Q: How does a nanobody grip a patch where exposed tryptophan, proline and methionine lie among charged side chains? The target is a eukaryotic thioredoxin-like protein.

Target: MSYMIAHLHNGWQVDQAILSEEDRVVVIRFGHDWDPTCMKMDEVLYSIAEKCKNFAAIYLVDITEVPDFNKMYELYDPCTVMFFFRNKHIMIDLGTGNNNKINWALEDKQEMVDIIETVYRGARKGRGLVVSPKDYSTKYRY

Starting nanobody: DVQLQESGGGLVQAGGSLRLSCAASGSISSFKAVGWWRQAPGKEREFVARILKDGSTKLADSVKGRFTISIDSAENTLALQMNRLKPEDTAVYYCFAVDYGRYWGQGTQVTVSS

Backbone model:
């Protein structure tokens, strides 16, 4: 249950985490560890972290403790997952109309792995926007 | 590590009440949050209620007005008072605690008969 997903505690740590990875996607979950939506998302992230360790680094950020990015990334949903590669925000077309983030509890482990792999492969080719392997246009947002 | 143990589950008729307790090996008031999730047979886990360190509470819509969550500092326990129970409340109830780690109890069965 207590997987090694690091928390980042201030804006400098977030910036350093995004900068420090030359060859992996930085996956950041913004929200609160105690939020029900975040808890569902985090269960998936904890379950896949080992499988993805060679191409992704996953971090958790509390948006009250670290408010630095709230306006910039519009972190007004209970749970937000964003992707970064080599200090660039990587967008993903999920079919939802919001390419900047995942703002619902994606509960399928393999779907999350597939998304992260897609971001990784596209970002390594220099793309700032990738297309999700699955269309989420019918999902409710939380 | 943190150990959580639920108690107070059992069989109750619809309309009845039960009080669940969760004992922690450390100070329960020191966590960022403590609370309850439940899982009915064949279903995904469902959020029930949580209480934050500052005392603020959140309850799932399905239990608002019927369930109350509280911390008993003297007993070092988390409690869930469940009133006006319905058959739909039948589930294994899990206590959880959150700091920078996540901790779960083993669960206690609640069965509500019609």
């Amino acid at each position: 249950m207590s997987y090694m997903i690091a928390h980042l505690h201030n804006g400098w740590q977030v910036d350093q985490a995004i900068l420090s990875e030359e060859d992996r996607v930085v996956v950041i979950r913004f929200g609160h560890d105690w939020d029900p939506t975040c808890m569902k998302m985090d269960e998936v992230l904890y379950s896949i972290a080992e499988k993805c360790k060679n191409f992704a680094a996953i971090y958790l950020v509390d948006i009250t403790e670290v408010p630095d990015f709230n306006k910039m990334y519009e972190l007004y949903d209970p749970c937000t997952v964003m992707f970064f590669f080599r200090n660039k925000h990587i967008m993903i077309d999920l079919g939802t109309g919001n390419n900047n983030k995942i703002n619902w509890a994606l509960e399928d482990k393999q779907e999350m792995v597939d998304i992260i792999e897609t971001v990784y492969r596209g970002a390594r080719k220099g793309r700032g926007l990738v297309v999700s392997p699955k269309d989420y246009s019918t999902k409710y947002r939380y | 590590d943190v150990q959580l143990q639920e108690s107070g589950g059992g069989l109750v008729q619809a309309g009845g009440s039960l009080r669940l307790s969760c004992a922690a090996s450390g100070s329960i008031s020191s966590f960022k949050a403590v609370g309850w999730w439940r899982q009915a047979p064949g279903k995904e886990r469902e959020f029930v209620a949580r209480i934050l360190k500052d005392g603020s509470t959140k309850l799932a819509d399905s239990v608002k007005g019927r369930f109350t969550i509280s911390i008993d500092s003297a007993e070092n326990t988390l409690a869930l008072q469940m009133n006006r129970l319905k058959p739909e409340d039948t589930a294994v109830y899990y206590c959880f605690a959150v700091d920078y780690g996540r901790y779960w109890g083993q669960g206690t069965q609640v069965t509500v008969s019609s």

A: It has to cover the greasy groups while accommodating the charges. Here framework and CDR residues share the job, meeting the target's loop at Asp33 and Trp34 and its helical stretch from Pro36 to Tyr46. Numbering is sequential along each chain, not by an antibody scheme. All structures and binding effects are computed, not measured. Each mutant is compared with its parent, the best design up to that point.

Q: The binder's Gly101, in CDR3, makes no stable contact with the target. What is the expected affinity change for G101K?

A: A large increase, so G101K joins the parent. Lys101 has no stable contact either, and the binder's Arg102 stops packing against the target's Tyr46. The contacts don't explain the gain, though replacing a flexible glycine may reshape the loop.

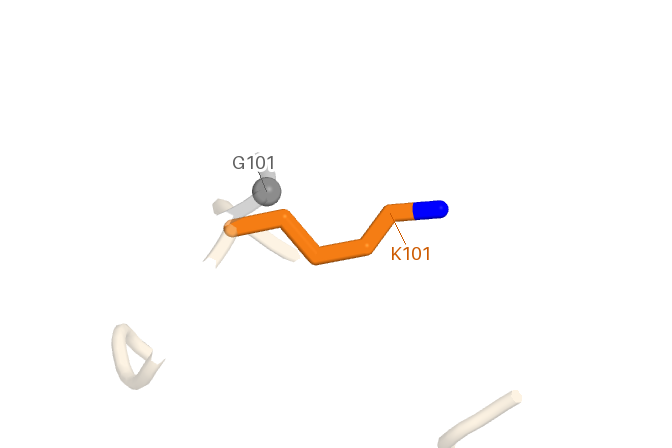
G101K, with no target residue near enough to draw; close-ups show old side chains gray, new ones orange and target residues blue. These views use one predicted model apiece and draw its polar contacts as dashes; the text follows the consensus of the predictions, so the two can differ.

Q: Phe96 in CDR3 rests against the target's Met39. How does F96L stack up against the parent on predicted binding?

A: Behind it. Leucine still reaches Met39, but the binder's Trp37 loses contact with the target's Lys40. A smaller side chain probably supports this hydrophobic cluster less well.

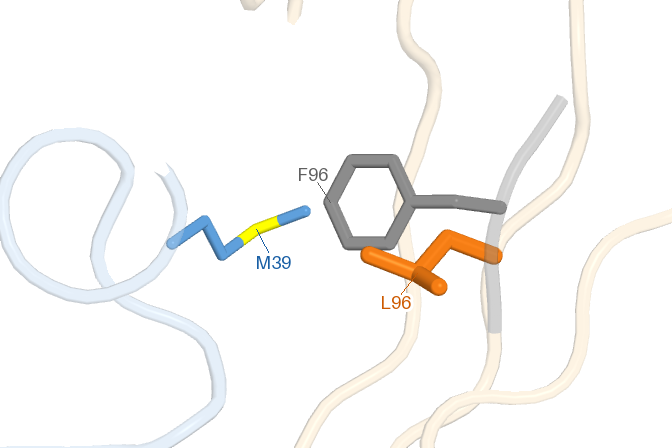
F96L beside the target's Met39.

Q: Lys58 in CDR2 grazes the target's Asp35 and Pro36. Is K58Y predicted to be beneficial, detrimental or neutral?

A: Strongly detrimental. The mutant has no reliable pose, so the cause is uncertain. The ring may be too bulky, or the positive charge near Asp35 may matter.

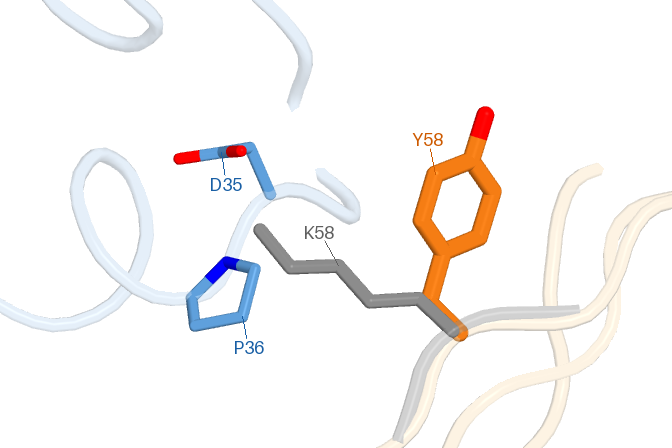
K58Y laid onto the parent's pose, with the target's Asp35 and Pro36.

Q: Arg102 in CDR3 salt-bridges the target's Asp42, hydrogen-bonds to Asp33's backbone, packs against both and Met39, and lies near the like-charged Arg29. True or false: R102Q would favor binding in the model.

A: True, and it is carried forward. Gln102 touches Met39 and hydrogen-bonds to its backbone. Elsewhere, the binder's Lys32 gains a salt bridge to Asp33, Val98 reaches Met39, and Tyr100 gains a backbone hydrogen bond to the target's Tyr46. Relieving repulsion and letting the loops resettle seems to outweigh the lost salt bridge.

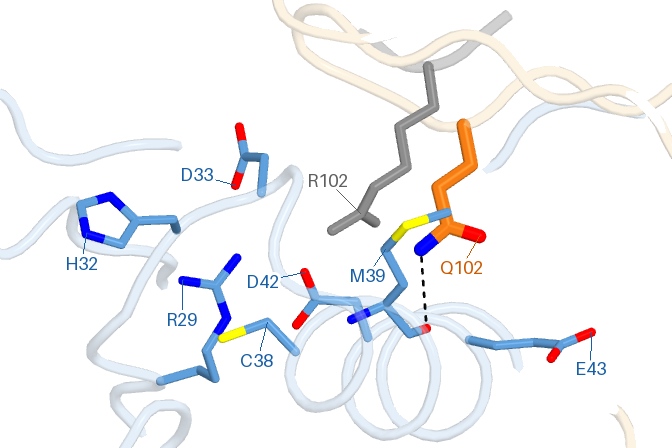
R102Q amid the target's Arg29, Asp33, Met39 and Asp42.

Q: Lys32 in CDR1 now pairs with the target's Asp33. What affinity change is expected for K32A?

A: A decrease. Alanine only brushes the target's Trp34, and the missing salt bridge is the likely cost.

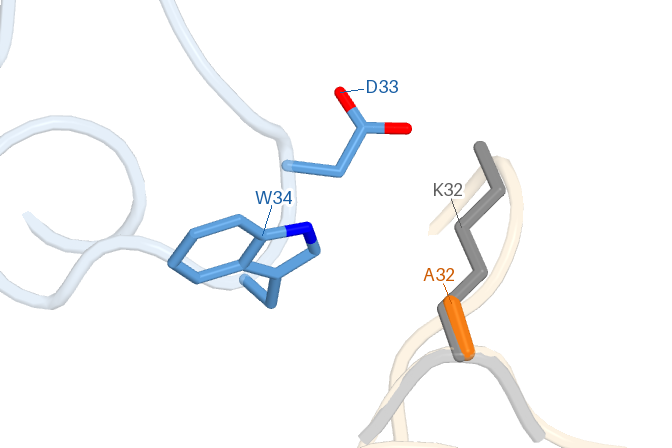
K32A with the target's Asp33 and Trp34.

Q: Tyr100 in CDR3 leans on the target's Met4, besides its backbone bond to Tyr46. Where does Y100F stand against the parent on predicted binding?

A: Roughly level, so the parent stays. Phenylalanine gives up both contacts and just skims the target's His7 and Asp33, suggesting that neither the hydroxyl nor those contacts are essential.

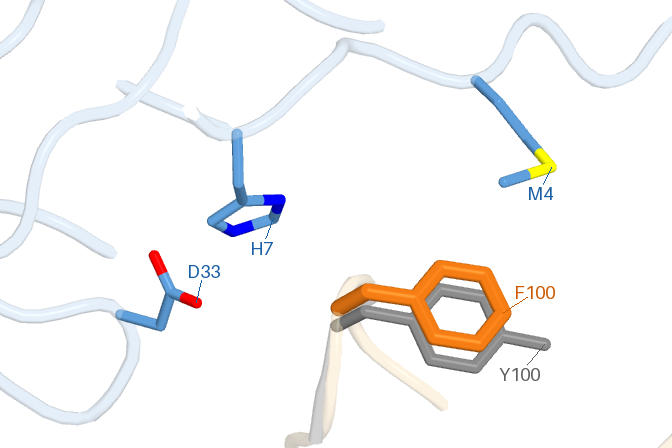
Y100F near the target's Met4, His7 and Asp33.

Q: Arg50 in CDR2 makes only glancing contact with the target's Trp34. Which label fits the prediction for R50K: beneficial, detrimental or neutral?

A: Detrimental, by a wide margin. Lysine lightly touches Trp34, Asp35 and Pro36. The charge is unchanged, and these faint contacts don't account for the drop.

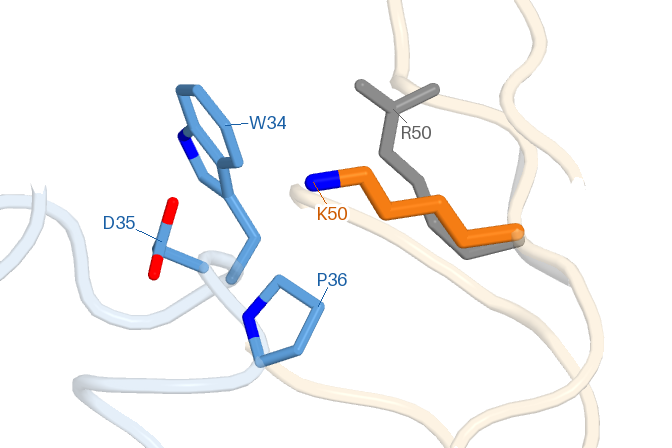
R50K beside the target's Trp34, Asp35 and Pro36.

Q: Back to the binder's Tyr100, with its contacts to Met4 and Tyr46. True or false: Y100H is predicted to favor binding.

A: False; modelled binding is about the same, and tyrosine stays. Histidine keeps the Met4 packing without the backbone bond, so a smaller, more polar ring appears acceptable.

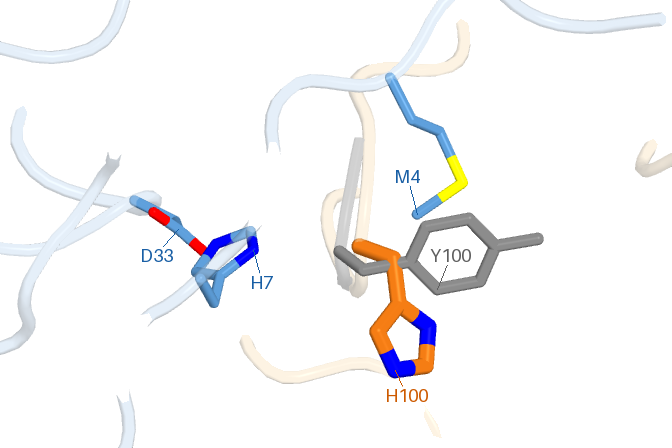
Y100H near the target's Met4, His7 and Asp33.

Q: Ala33 in CDR1 sits against the target's Trp34. What is the expected affinity change for A33F?

A: A large decrease, with no trustworthy pose. A phenyl ring probably cannot fit where a methyl group already meets the tryptophan.

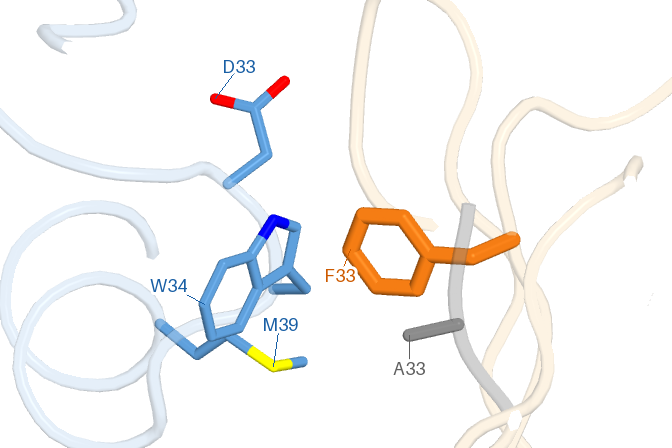
A33F with the target's Asp33, Trp34 and Met39.

Q: Y100L removes the binder's ring that lies on Met4, at the residue bonded to Tyr46. How does it compare with the parent on predicted binding?

A: About level, and the parent is unchanged. Leucine keeps the backbone bond but loses the Met4 packing. With three replacements tolerated, this side chain seems to contribute little.

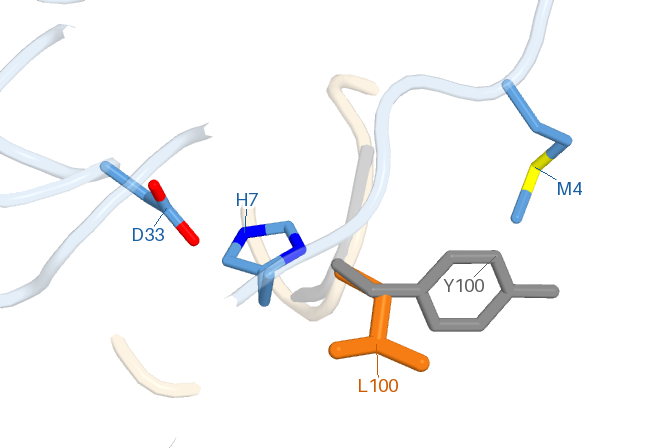
Y100L near the target's Met4, His7 and Asp33.

Q: F96S alters the binder's phenylalanine on the target's Met39. Beneficial, detrimental or neutral in the model?

A: Severely detrimental. Serine scarcely reaches Met39. The order of phenylalanine, then leucine, then serine suggests that the methionine needs broad nonpolar cover.

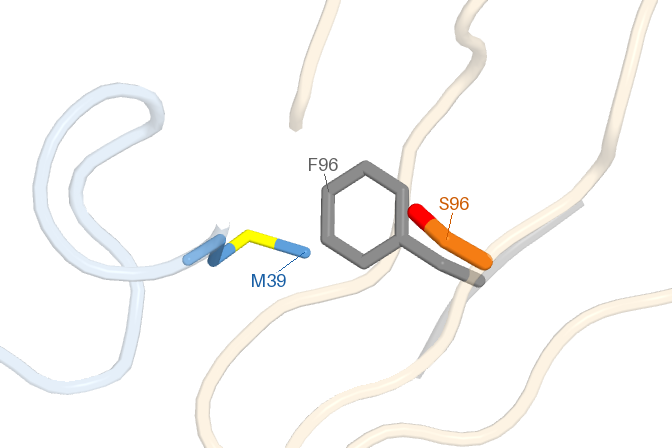
F96S beside the target's Met39.

Q: K32F replaces the binder's lysine that pairs with the target's Asp33. True or false: it would favor predicted binding.

A: False; it would strongly disfavor it, and no dependable pose emerges. Like alanine, phenylalanine cannot form the salt bridge, and its bulk may add a clash.

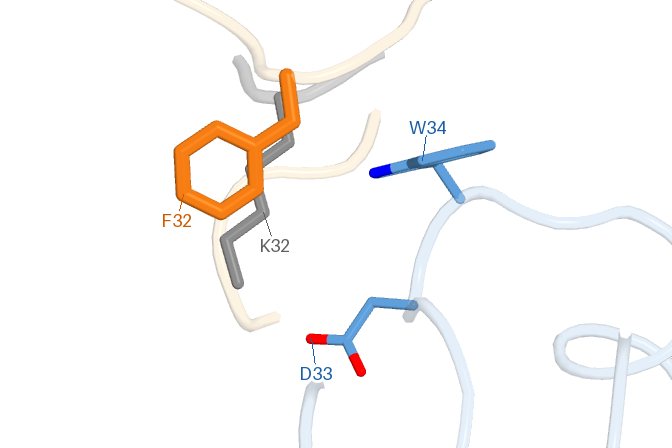
K32F with the target's Asp33 and Trp34.

Q: The binder's Arg50 still only grazes the target's Trp34. What affinity change is expected for R50N?

A: An increase, and this mutant becomes the parent. Asn50 also just grazes Trp34, while the binder's Lys101 now packs against the target's Met4. A short, neutral side chain may seat better here than either long cation, though that doesn't explain why lysine fares so much worse than arginine.

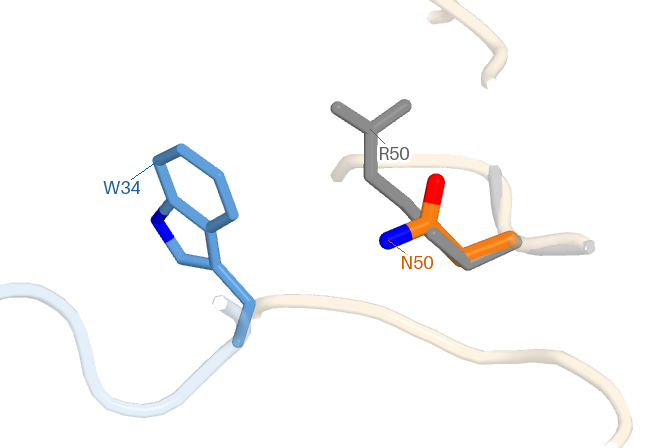
R50N beside the target's Trp34.

Q: Leu52 in CDR2 lies against the target's Trp34. How does L52N stack up against the parent on predicted binding?

A: Far behind it. Asn52 still contacts Trp34, and the binder's Asn50 gains a hydrogen bond to that tryptophan's backbone, but Lys101 leaves Met4. An amide is probably a poor substitute for hydrocarbon against the indole ring.

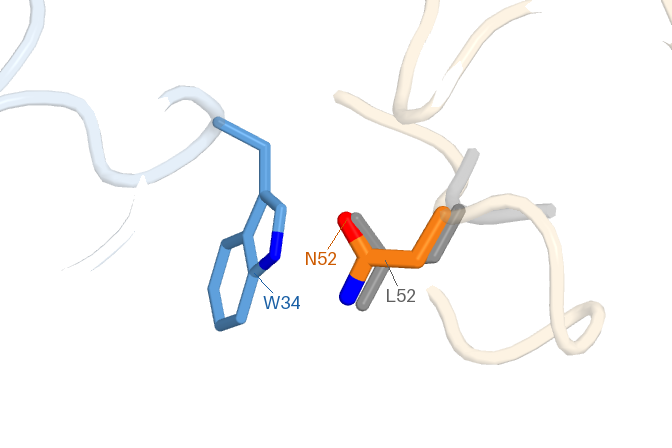
L52N beside the target's Trp34.

Q: A33I puts a branched side chain where the binder's alanine meets Trp34. Is the prediction beneficial, detrimental or neutral?

A: Heavily detrimental, with no convincing pose. Isoleucine and phenylalanine are both hydrophobic, so size is the likely trouble.

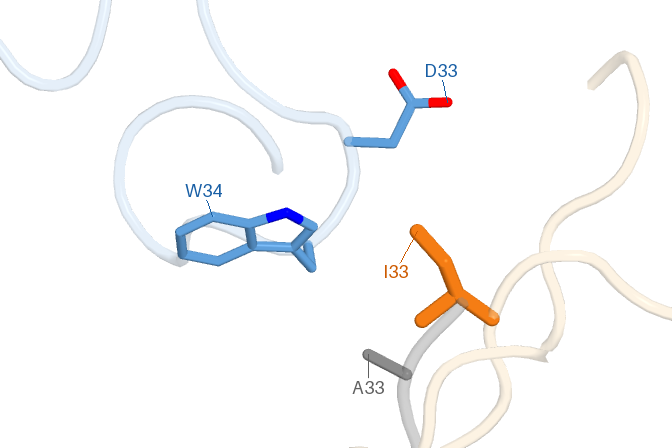
A33I with the target's Asp33 and Trp34.

Q: Which design is best overall?

A: The one carrying G101K, R102Q and R50N. It has a confidently modelled interface and is predicted to bind far better than the starting nanobody.

Final nanobody: DVQLQESGGGLVQAGGSLRLSCAASGSISSFKAVGWWRQAPGKEREFVANILKDGSTKLADSVKGRFTISIDSAENTLALQMNRLKPEDTAVYYCFAVDYKQYWGQGTQVTVSS

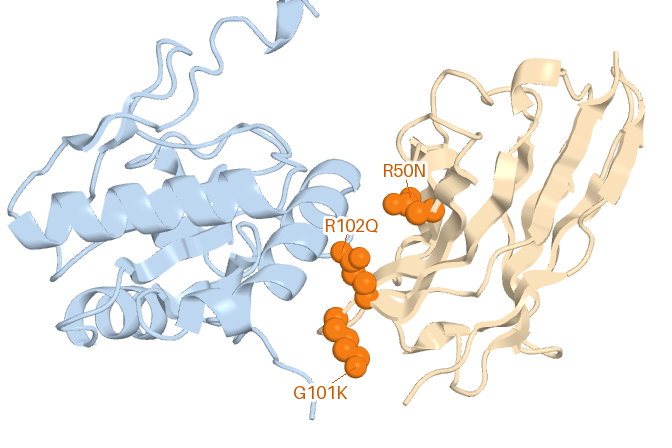
The final complex, target pale blue and binder pale orange, with side chains that differ from the start as orange spheres.

Q: What does this target want from a binder?

A: The predictions favor close nonpolar cover for its Trp34 and Met39. Against Trp34, that means a small Ala33 and a hydrophobic Leu52, with a short, neutral Asn50 nearby. Against Met39, it means an aromatic Phe96 and a neutral Gln102 that bonds to the backbone. The binder's Trp37, Phe47, Val98 and Trp104 complete the cover over Pro36 and Met39, though no mutant tests them.

Among the binder's charges, the predictions favor Lys32 paired with the target's Asp33, Lys58 over tyrosine, and Lys101 over glycine, while position 100 is permissive. They argue against bulk at 33, losing the charge at 32, shrinking 96, a polar amide at 52, lysine at 50, and arginine at 102 beside the target's Arg29.